# A nanobody against a Chloroflexota Rieske domain protein

The nanobody covers a surface made mostly of loops on a Rieske domain-containing protein from Chloroflexota. Proline, leucine and isoleucine side chains form a nonpolar patch there, with charged residues around its edge. All structures and binding effects described here are computed, and none has been measured.

Target sequence: MTIDVPPVPAPFPAGLAAPGSETGAWTSLLDVEALAPGAMCRVSRGELDLLLAWTDAGIVVTDDRCPHMSAPLSIGMLAGCVVACPLHEGRFDLCSGDPVRMPTTGGLDPDGVYHPTWSPSGGDPKVDPPGKKAEARRLTRVRRIRFYPVRIVAGSTRGNGARGVIEARLPTPAG

Starting nanobody: DVQLQASGGGSVQAGGSLRLSCVASQNISDLDMLGWYRQVPGSQRERVALIWKEEIAYAGSVEGRFTISRDNAKNSIYLQMNNLKPEDSAVYYCRAGLDRPYWGQGTQVTVSS

Predicted starting complex, target first:
């Protein structure tokens, strides 16, 4: 059975606009038909690699970068509003911007609180040998996700785009 | 376009091993992402293992039992699967590329208890 979920932008998280996005130009990213509910898609524009996700709360656009170590979120898993990072098991809420589970390598949460390493199996976590790499991972801060303003605009009535086009407000390139 | 040909699936008893291979039609050394996914009928395709740049990651359910690797000279991606369990039964798909993903046709793995 196919359910026709209307494409709407998710509520925009207050205070989490991507830098320069609030004054940027509206840019077409993807026909709605190319993104199913519950799915994610990566779209690149200039130097930006963007994540489009159809969450339970609607469509969001963010950077396609894990807030921990920049791994692409688009190759992870989305369940509801929560995306699981593909590398270190971190989980992030795409409807609030907050981490909901810190990465296995630990580090600092957005409020600066330290979280130790952990293992999904409940056993001893993998740890780096002592040295500069171990210190760098311990001090890595997980940031809140930042969002680009989103709108759904009327598209072509021919072929793809009949359900609308996902647009986001992107910062103007320096130039 | 990159074409991917997966092979190496089959039937084994629990505790057994299989090695999946995926041969690419073009050079894979410059691709930014290589991976293996699996799918059980009626479910979404799920990540099993991936290589992104110099990072390797596994699904928690297979960590310690599966090993992803690549051989750039042979344009090949591998998945060594040890200590197989019935819940590992699925069609396994190789993937290459992040921005424009290419998928293999799939190879069936069946693990009997």
């Amino acid at each position: 059975m196919t359910i026709d979920v209307p494409p709407v932008p998710a509520p925009f998280p207050a205070g989490l606009a991507a830098p320069g996005s609030e004054t940027g130009a509206w840019t077409s990213l993807l026909d709605v038909e190319a993104l199913a509910p519950g799915a994610m898609c990566r779209v690149s524009r200039g130097e930006l690699d963007l994540l489009l996700a159809w969450t339970d709360a609607g469509i969001v656009v963010t950077d396609d970068r894990c807030p921990h170590m920049s791994a692409p979120l688009s190759i992870g898993m989305l369940a509801g509003c929560v995306v699981a990072c593909p590398l270190h098991e971190g989980r992030f809420d795409l409807c609030s911007g907050d981490p909901v589970r810190m990465p296995t390598t630990g580090g600092l949460d957005p409020d600066g609180v330290y979280h130790p390493t952990w293992s999904p199996s409940g056993g001893d976590p993998k740890v780096d040998p002592p040295g500069k790499k171990a210190e760098a991972r311990r001090l890595t801060r997980v940031r809140r996700i930042r969002f680009y303003p989103v709108r759904i605009v009327a598209g072509s009535t021919r072929g793809n785009g009949a359900r609308g086009v996902i647009e986001a407000r992107l910062p103007t390139p320096a130039g | 376009d990159v074409q991917l040909q997966a092979s190496g699936g089959g039937s084994v008893q629990a505790g057994g091993s299989l090695r999946l291979s995926c041969v690419a039609s073009q050079n894979i050394s410059d691709l930014d992402m290589l991976g293996w996914y699996r799918q059980v009928p009626g479910s979404q395709r799920e990540r099993v293992a991936l290589i992104w740049k110099e990072e390797i990651a596994y699904a928690g359910s297979v960590e310690g039992r599966f090993t992803i690797s690549r051989d750039n000279a042979k344009n090949s991606i591998y998945l060594q699967m040890n200590n197989l369990k019935p819940e590992d039964s699925a069609v396994y798909y190789c993937r290459a590329g992040l921005d424009r993903p290419y998928w293999g046709q799939g190879t069936q793995v069946t693990v009997s208890s």

Numbering runs sequentially along each chain and follows no antibody scheme. Each variant is built on and compared with the parent, the best design up to that point.

## The patch around target Pro72 and Ile75

The first variant is Met33Phe + Leu50Met + Leu98Trp. In the starting binder, Met33 (CDR1) and Leu50 (CDR2) rest against target Ile75, while Leu98 (CDR3) lies against target Arg42 and Pro72. The variant ranks far worse. It cannot be placed reliably on the target. Two new aromatic rings may crowd the patch, but no single substitution can be blamed.

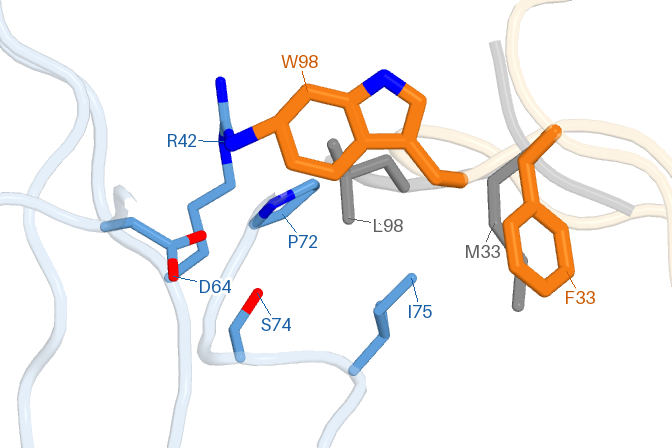
Leu98Trp and Met33Phe near target Arg42, Pro72 and Ile75, with old side chains in gray, new ones in orange and target residues in blue. Only one of the repeated predictions is pictured each time, with dashes for its possible hydrogen bonds; the discussion ignores those that don't recur across predictions.

Leu50Val + Trp52Tyr + Leu98Ala shrinks both of those leucines and replaces CDR2 Trp52, which covers target Ala71, Pro72 and Leu87. The predicted effect is negative. The binding position is again uncertain, so a loss of nonpolar surface is only a possible explanation.

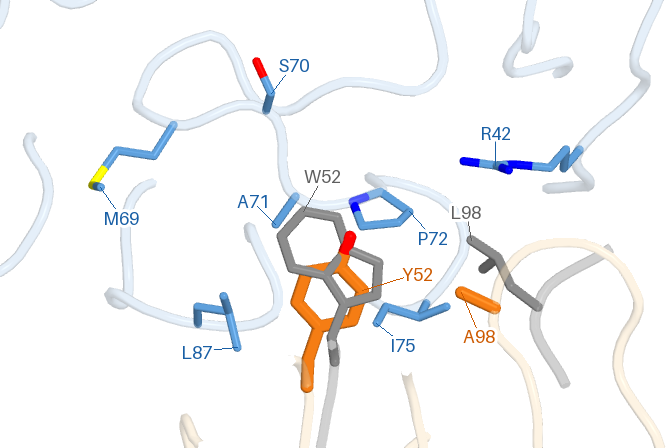
Trp52Tyr and Leu98Ala with target Arg42, Ala71, Pro72 and Leu87.

Met33Ala + Leu50Arg + Leu98Trp alters the two binder residues resting on target Ile75, along with the leucine beside target Arg42 and Pro72. The modelled interface deteriorates sharply. No dependable arrangement emerges. A charge facing an isoleucine could be costly, as could either change in size.

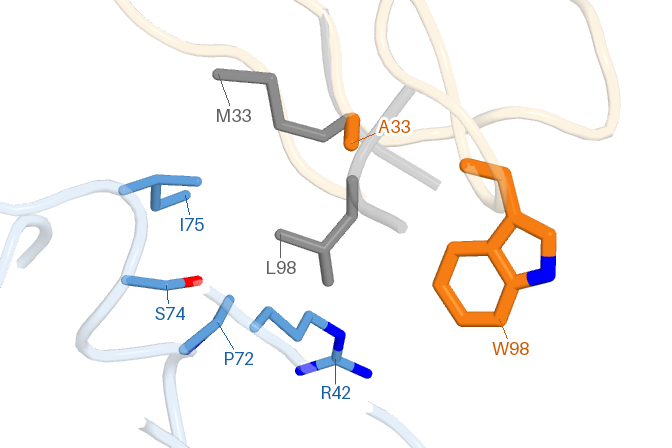
Leu98Trp and Met33Ala near target Arg42, Pro72 and Ile75, with the variant laid onto the parent's pose.

Leu98His changes only the binder's contact with target Arg42 and Pro72. It ranks worse. The docking is too uncertain to show new contacts, though a polar ring may suit the proline less well than an aliphatic side chain does.

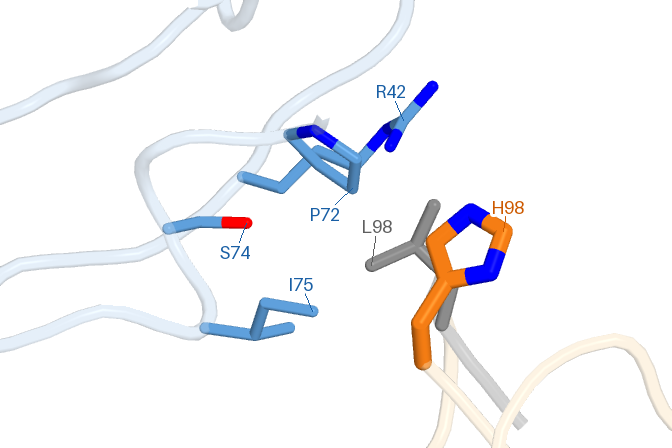
Leu98His beside target Arg42, Pro72 and Ile75.

Trp52Phe puts a smaller ring where the binder's tryptophan meets target Ala71, Pro72 and Leu87. Its predicted effect is negative. With no trustworthy model of the complex, the cause stays open, and the starting design remains the parent.

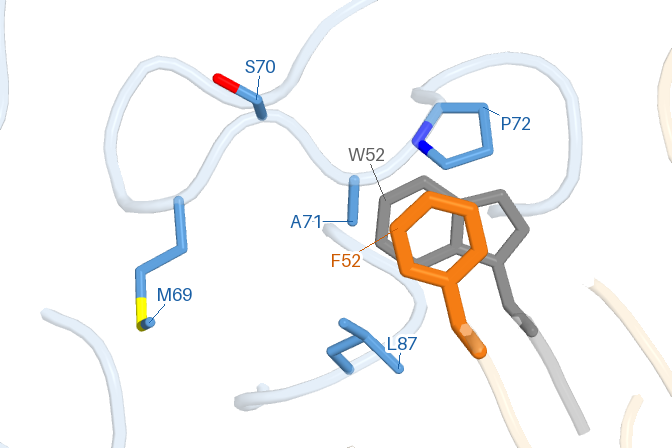
Trp52Phe with target Ala71, Pro72 and Leu87.

## The contact with target Pro86 and Leu87

Ala57Gly removes the methyl group that binder CDR2 presses against target Leu87. The modelled interface improves, and this variant becomes the parent. Gly57 only grazes Leu87, but contacts shift around it. Binder Arg47 gains a salt bridge to target Glu89, binder Glu55 reaches target Met69, and binder Met33 reaches target Pro72. Binder Leu50 leaves target Ile75, and binder Asp99 moves away from the like charge of target Asp49. Losing the methyl probably lets CDR2 settle closer to the target loop.

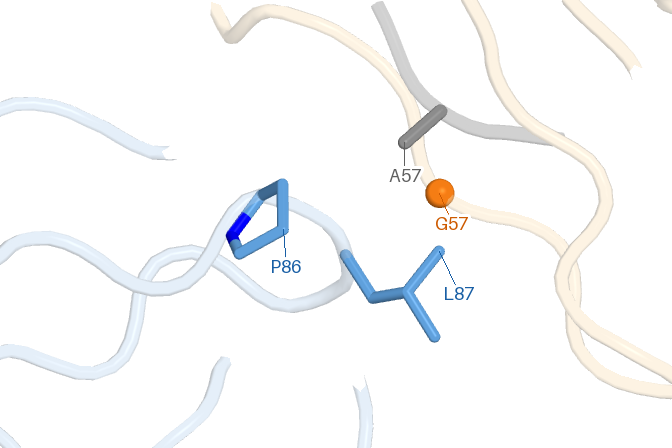
Ala57Gly next to target Pro86 and Leu87.

Leu50Met replaces a binder leucine that now leans on target Pro86. The variant ranks about level with the parent, which is kept. Methionine spans target Ile75, Pro86 and Leu87, while binder Met33 loses target Pro72. The gain and loss may cancel.

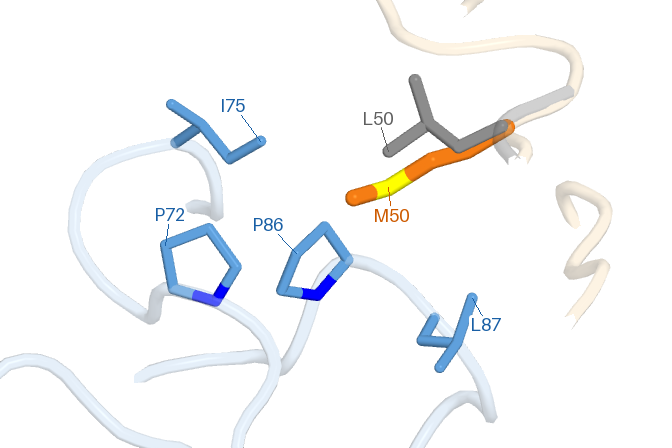
Leu50Met among target Ile75, Pro86 and Leu87.

## The side chains around target Ile75

Leu98Gly deletes a binder side chain that now touches target Arg42, Pro72 and Ile75. The predicted effect is negative. Glycine keeps only a faint contact with Ile75, which binder Arg95 now lies against. Binder Asp99 still touches target Arg42 but loses the salt bridge. A more flexible CDR3 with less nonpolar surface may hold that charge pair less well.

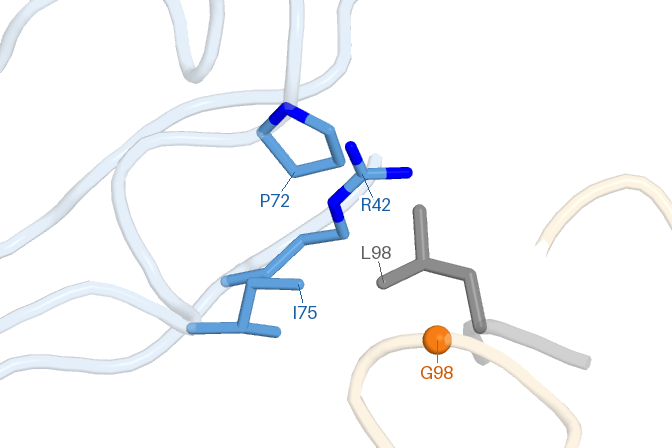
Leu98Gly with target Arg42, Pro72 and Ile75.

Leu50Val shortens the binder residue on target Pro86. The modelled interface is essentially unchanged in quality, and Leu50 stays. Valine keeps the proline contact, and binder Tyr37 gains a hydrogen bond to the backbone of target Ile75. In exchange, binder Met33, Glu55 and Leu98 lose target Pro72, Met69 and Ile75 respectively, and binder Asp99 nears target Asp49 again. Position 50 seems to accept nonpolar side chains of several sizes.

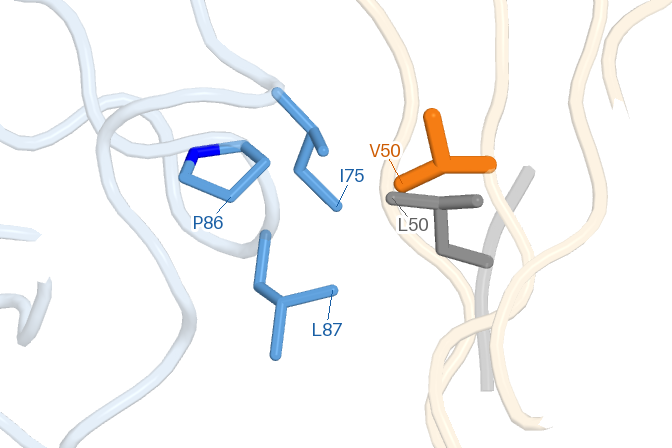
Leu50Val near target Ile75, Pro86 and Leu87.

Met33Leu swaps the flexible CDR1 side chain lying across target Pro72 and Ile75 for a branched one. It ranks better and is carried forward. Leu33 touches only Ile75, so added contact does not explain the gain. Leucine may simply have less freedom to lose on binding.

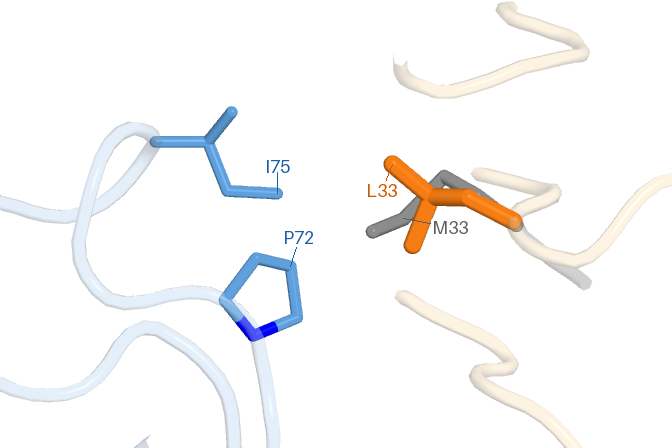
Met33Leu beside target Pro72 and Ile75.

## CDR2 along target His88, and the charged rim

Ile56Leu + Gly57Arg + Tyr58Arg rewrites a stretch of CDR2. Binder Ile56 makes a backbone hydrogen bond to target His88, Gly57 brushes target Leu87 and His88, and Tyr58 brushes target Leu87 and Glu89. The predicted effect is strongly negative. The complex cannot be modelled with confidence. Arginine may be too large for position 57, although this variant does not isolate it.

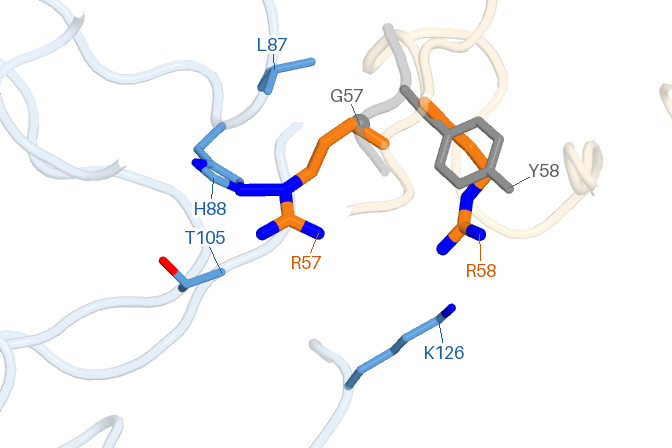
Gly57Arg and Tyr58Arg near target Leu87, His88 and Lys126.

Leu33Met + Lys53Leu + Asp99Thr touches all three CDRs. Binder Leu33 sits on target Ile75, Lys53 has no lasting target contact, and Asp99 forms a salt bridge with target Arg42. This combination ranks far worse. Met33 keeps Ile75 and Leu53 stays clear of the target. Thr99 offers Arg42 only a hydrogen bond, and binder Ile56 loses its backbone bond to target His88. The missing charge pair and the return to methionine may both contribute.

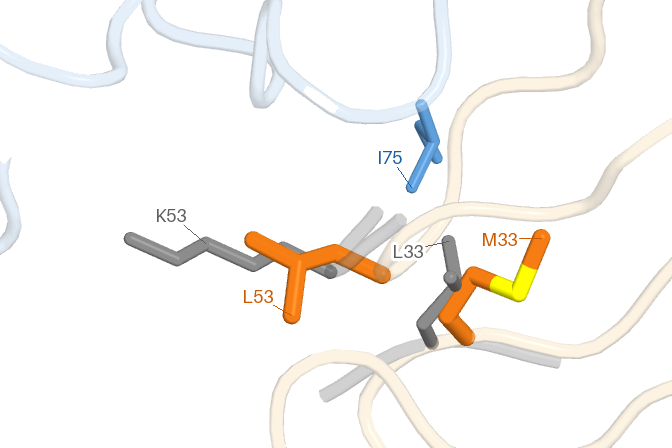
Leu33Met and Lys53Leu, with target Ile75.

Gly57Trp places the largest side chain where the binder just skims target Leu87 and His88. The modelled interface deteriorates greatly. Tryptophan does lie against target Pro86 and Leu87, with hydrogen bonds to the Pro86 backbone and to target Glu89. However, binder Arg47 loses its salt bridge to Glu89, Leu50 loses Pro86, and Ile56 loses its bond to His88. Binder Asp99 also approaches target Asp49. The ring appears to wedge the surfaces apart, costing more than its own contacts return.

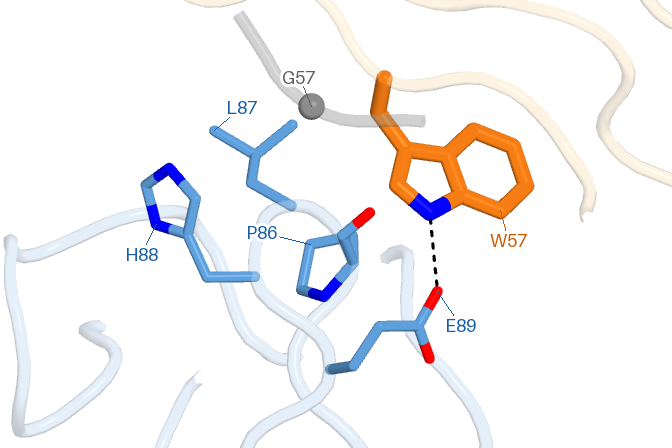
Gly57Trp against target Pro86, Leu87, His88 and Glu89.

## The target loop from Met69 to Pro72

Trp52Phe is now applied to the parent carrying Leu33 and Gly57, whose tryptophan covers target Ser70, Ala71 and Pro72. It ranks worse. Phenylalanine keeps those contacts and adds target Leu87, so the contacts do not account for the drop.

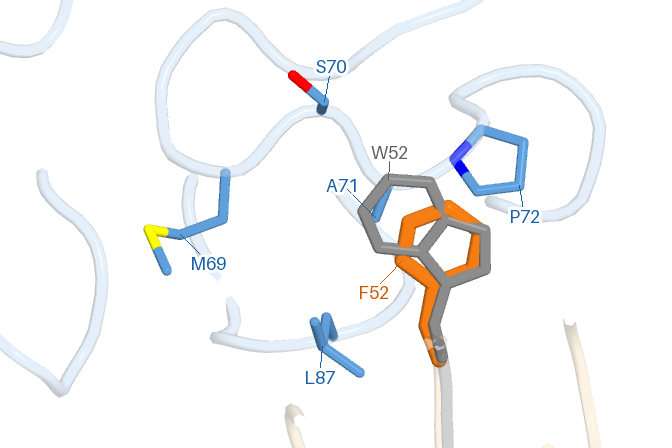
Trp52Phe with target Ser70, Ala71, Pro72 and Leu87.

Glu55Tyr replaces a CDR2 glutamate that lies along target Met69, Leu87 and His88 and forms a salt bridge with target Arg137. The predicted effect is heavily negative. Tyrosine retains only Met69. A neutral, rigid ring probably cannot replace a side chain that both fits this spot and matches the arginine's charge.

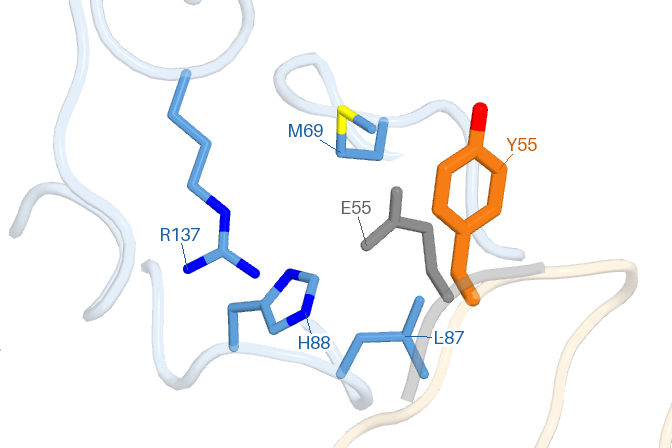
Glu55Tyr among target Met69, Leu87, His88 and Arg137.

## CDR2 and CDR3 together

In Gly57Pro + Leu98Asn + Asp99Glu, the original binder residues are the glycine skimming target Leu87 and His88, the leucine on target Arg42, Pro72 and Ile75, and the aspartate paired with Arg42. The variant ranks far worse. Its placement on the target is unreliable. Proline could distort CDR2, asparagine brings polarity to a nonpolar contact, and glutamate moves the charge outward, but their effects cannot be separated.

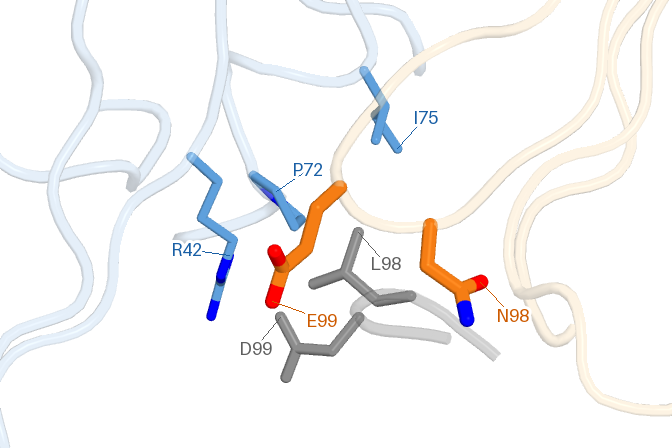
Leu98Asn and Asp99Glu near target Arg42, Pro72 and Ile75.

Trp52Phe + Ile56Leu + Arg95Ile changes the binder's ring over target Ser70, Ala71 and Pro72, the residue whose backbone bonds to target His88, and a CDR3 arginine in slight contact with target Ile75. The modelled interface improves, making this the new parent. Phe52 adds target Leu87, Leu56 only brushes Leu87 and His88, and Ile95 remains at the fringe of Ile75. Binder Tyr37 and Leu50 both close onto Ile75, with Tyr37 also hydrogen bonding to its backbone. Binder Leu98 leaves target Arg42 and Pro72, and binder Gly60 loses a backbone bond to target Glu89. A more nonpolar setting for Ile75 may explain the gain, though no one substitution can be credited.

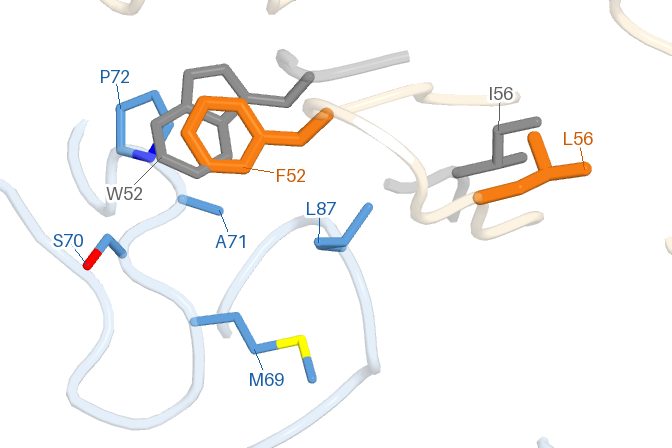
Trp52Phe and Ile56Leu with target Met69, Ser70, Ala71, Pro72 and Leu87.

Phe52Trp restores the larger binder ring over target Ser70, Ala71, Pro72 and Leu87. The predicted effect is about neutral, so Phe52 stays. Tryptophan keeps those contacts and adds a hydrogen bond to the backbone of target Met69. Since either ring serves here, the preceding gain probably comes from Ile56Leu, Arg95Ile or both.

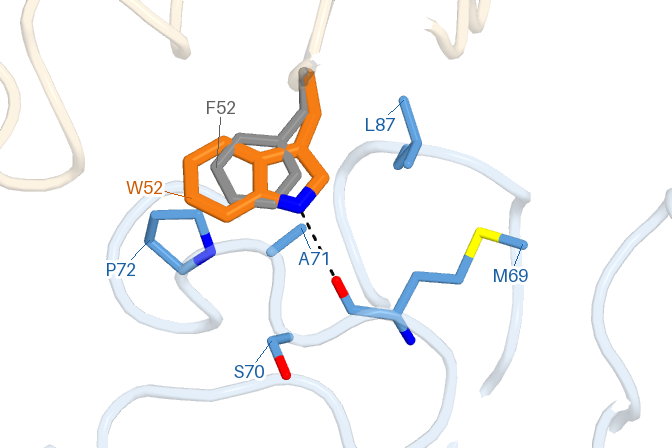
Phe52Trp with target Met69, Ser70, Ala71, Pro72 and Leu87.

## The whole interface

The best design carries Met33Leu + Trp52Phe + Ile56Leu + Ala57Gly + Arg95Ile. It ranks far better than the start, and its interface is predicted with confidence.

Final nanobody: DVQLQASGGGSVQAGGSLRLSCVASQNISDLDLLGWYRQVPGSQRERVALIFKEELGYAGSVEGRFTISRDNAKNSIYLQMNNLKPEDSAVYYCIAGLDRPYWGQGTQVTVSS

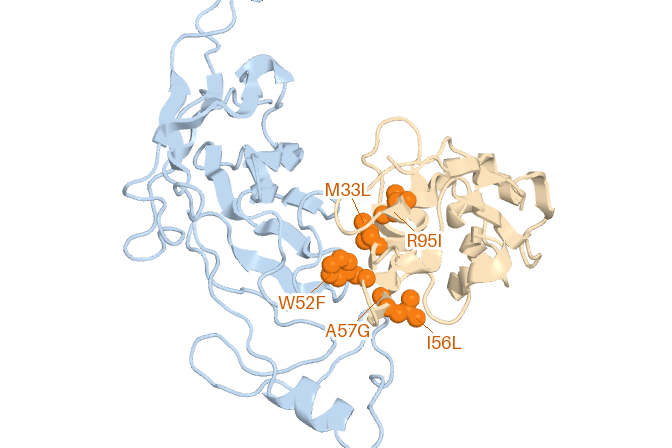
The final complex, with the target in pale blue, the binder in pale orange and side chains that differ from the start as orange spheres.

The predictions favor nonpolar side chains of moderate size around target Ile75, which binder Leu33, Tyr37, Leu50 and Pro101 surround. Leucine is preferred to methionine at binder position 33, while position 50 accepts leucine, methionine or valine. Binder Leu98 outranks histidine and glycine in the parents tested. An aromatic ring at binder position 52 covers target Ser70 to Pro72 and Leu87. Tryptophan is favored there with Ile56 and Arg95, and ties with phenylalanine alongside Leu56 and Ile95. Next to target Leu87, binder position 57 does best as glycine.

At the rim, the models favor complementary charges: binder Glu55 with target Arg137, binder Asp99 with target Arg42, and binder Arg47 with target Glu89. Only Glu55 is tested on its own. Framework residues also contribute contacts, with binder Gln44 on target Met77 and binder Glu63 along target Ser119 to Ser121.

The predictions argue against bulk at binder position 57, against polar or very small residues at 98, and against trading the acid at 55 for a neutral ring. They also warn against new contacts that displace the salt bridges around the patch.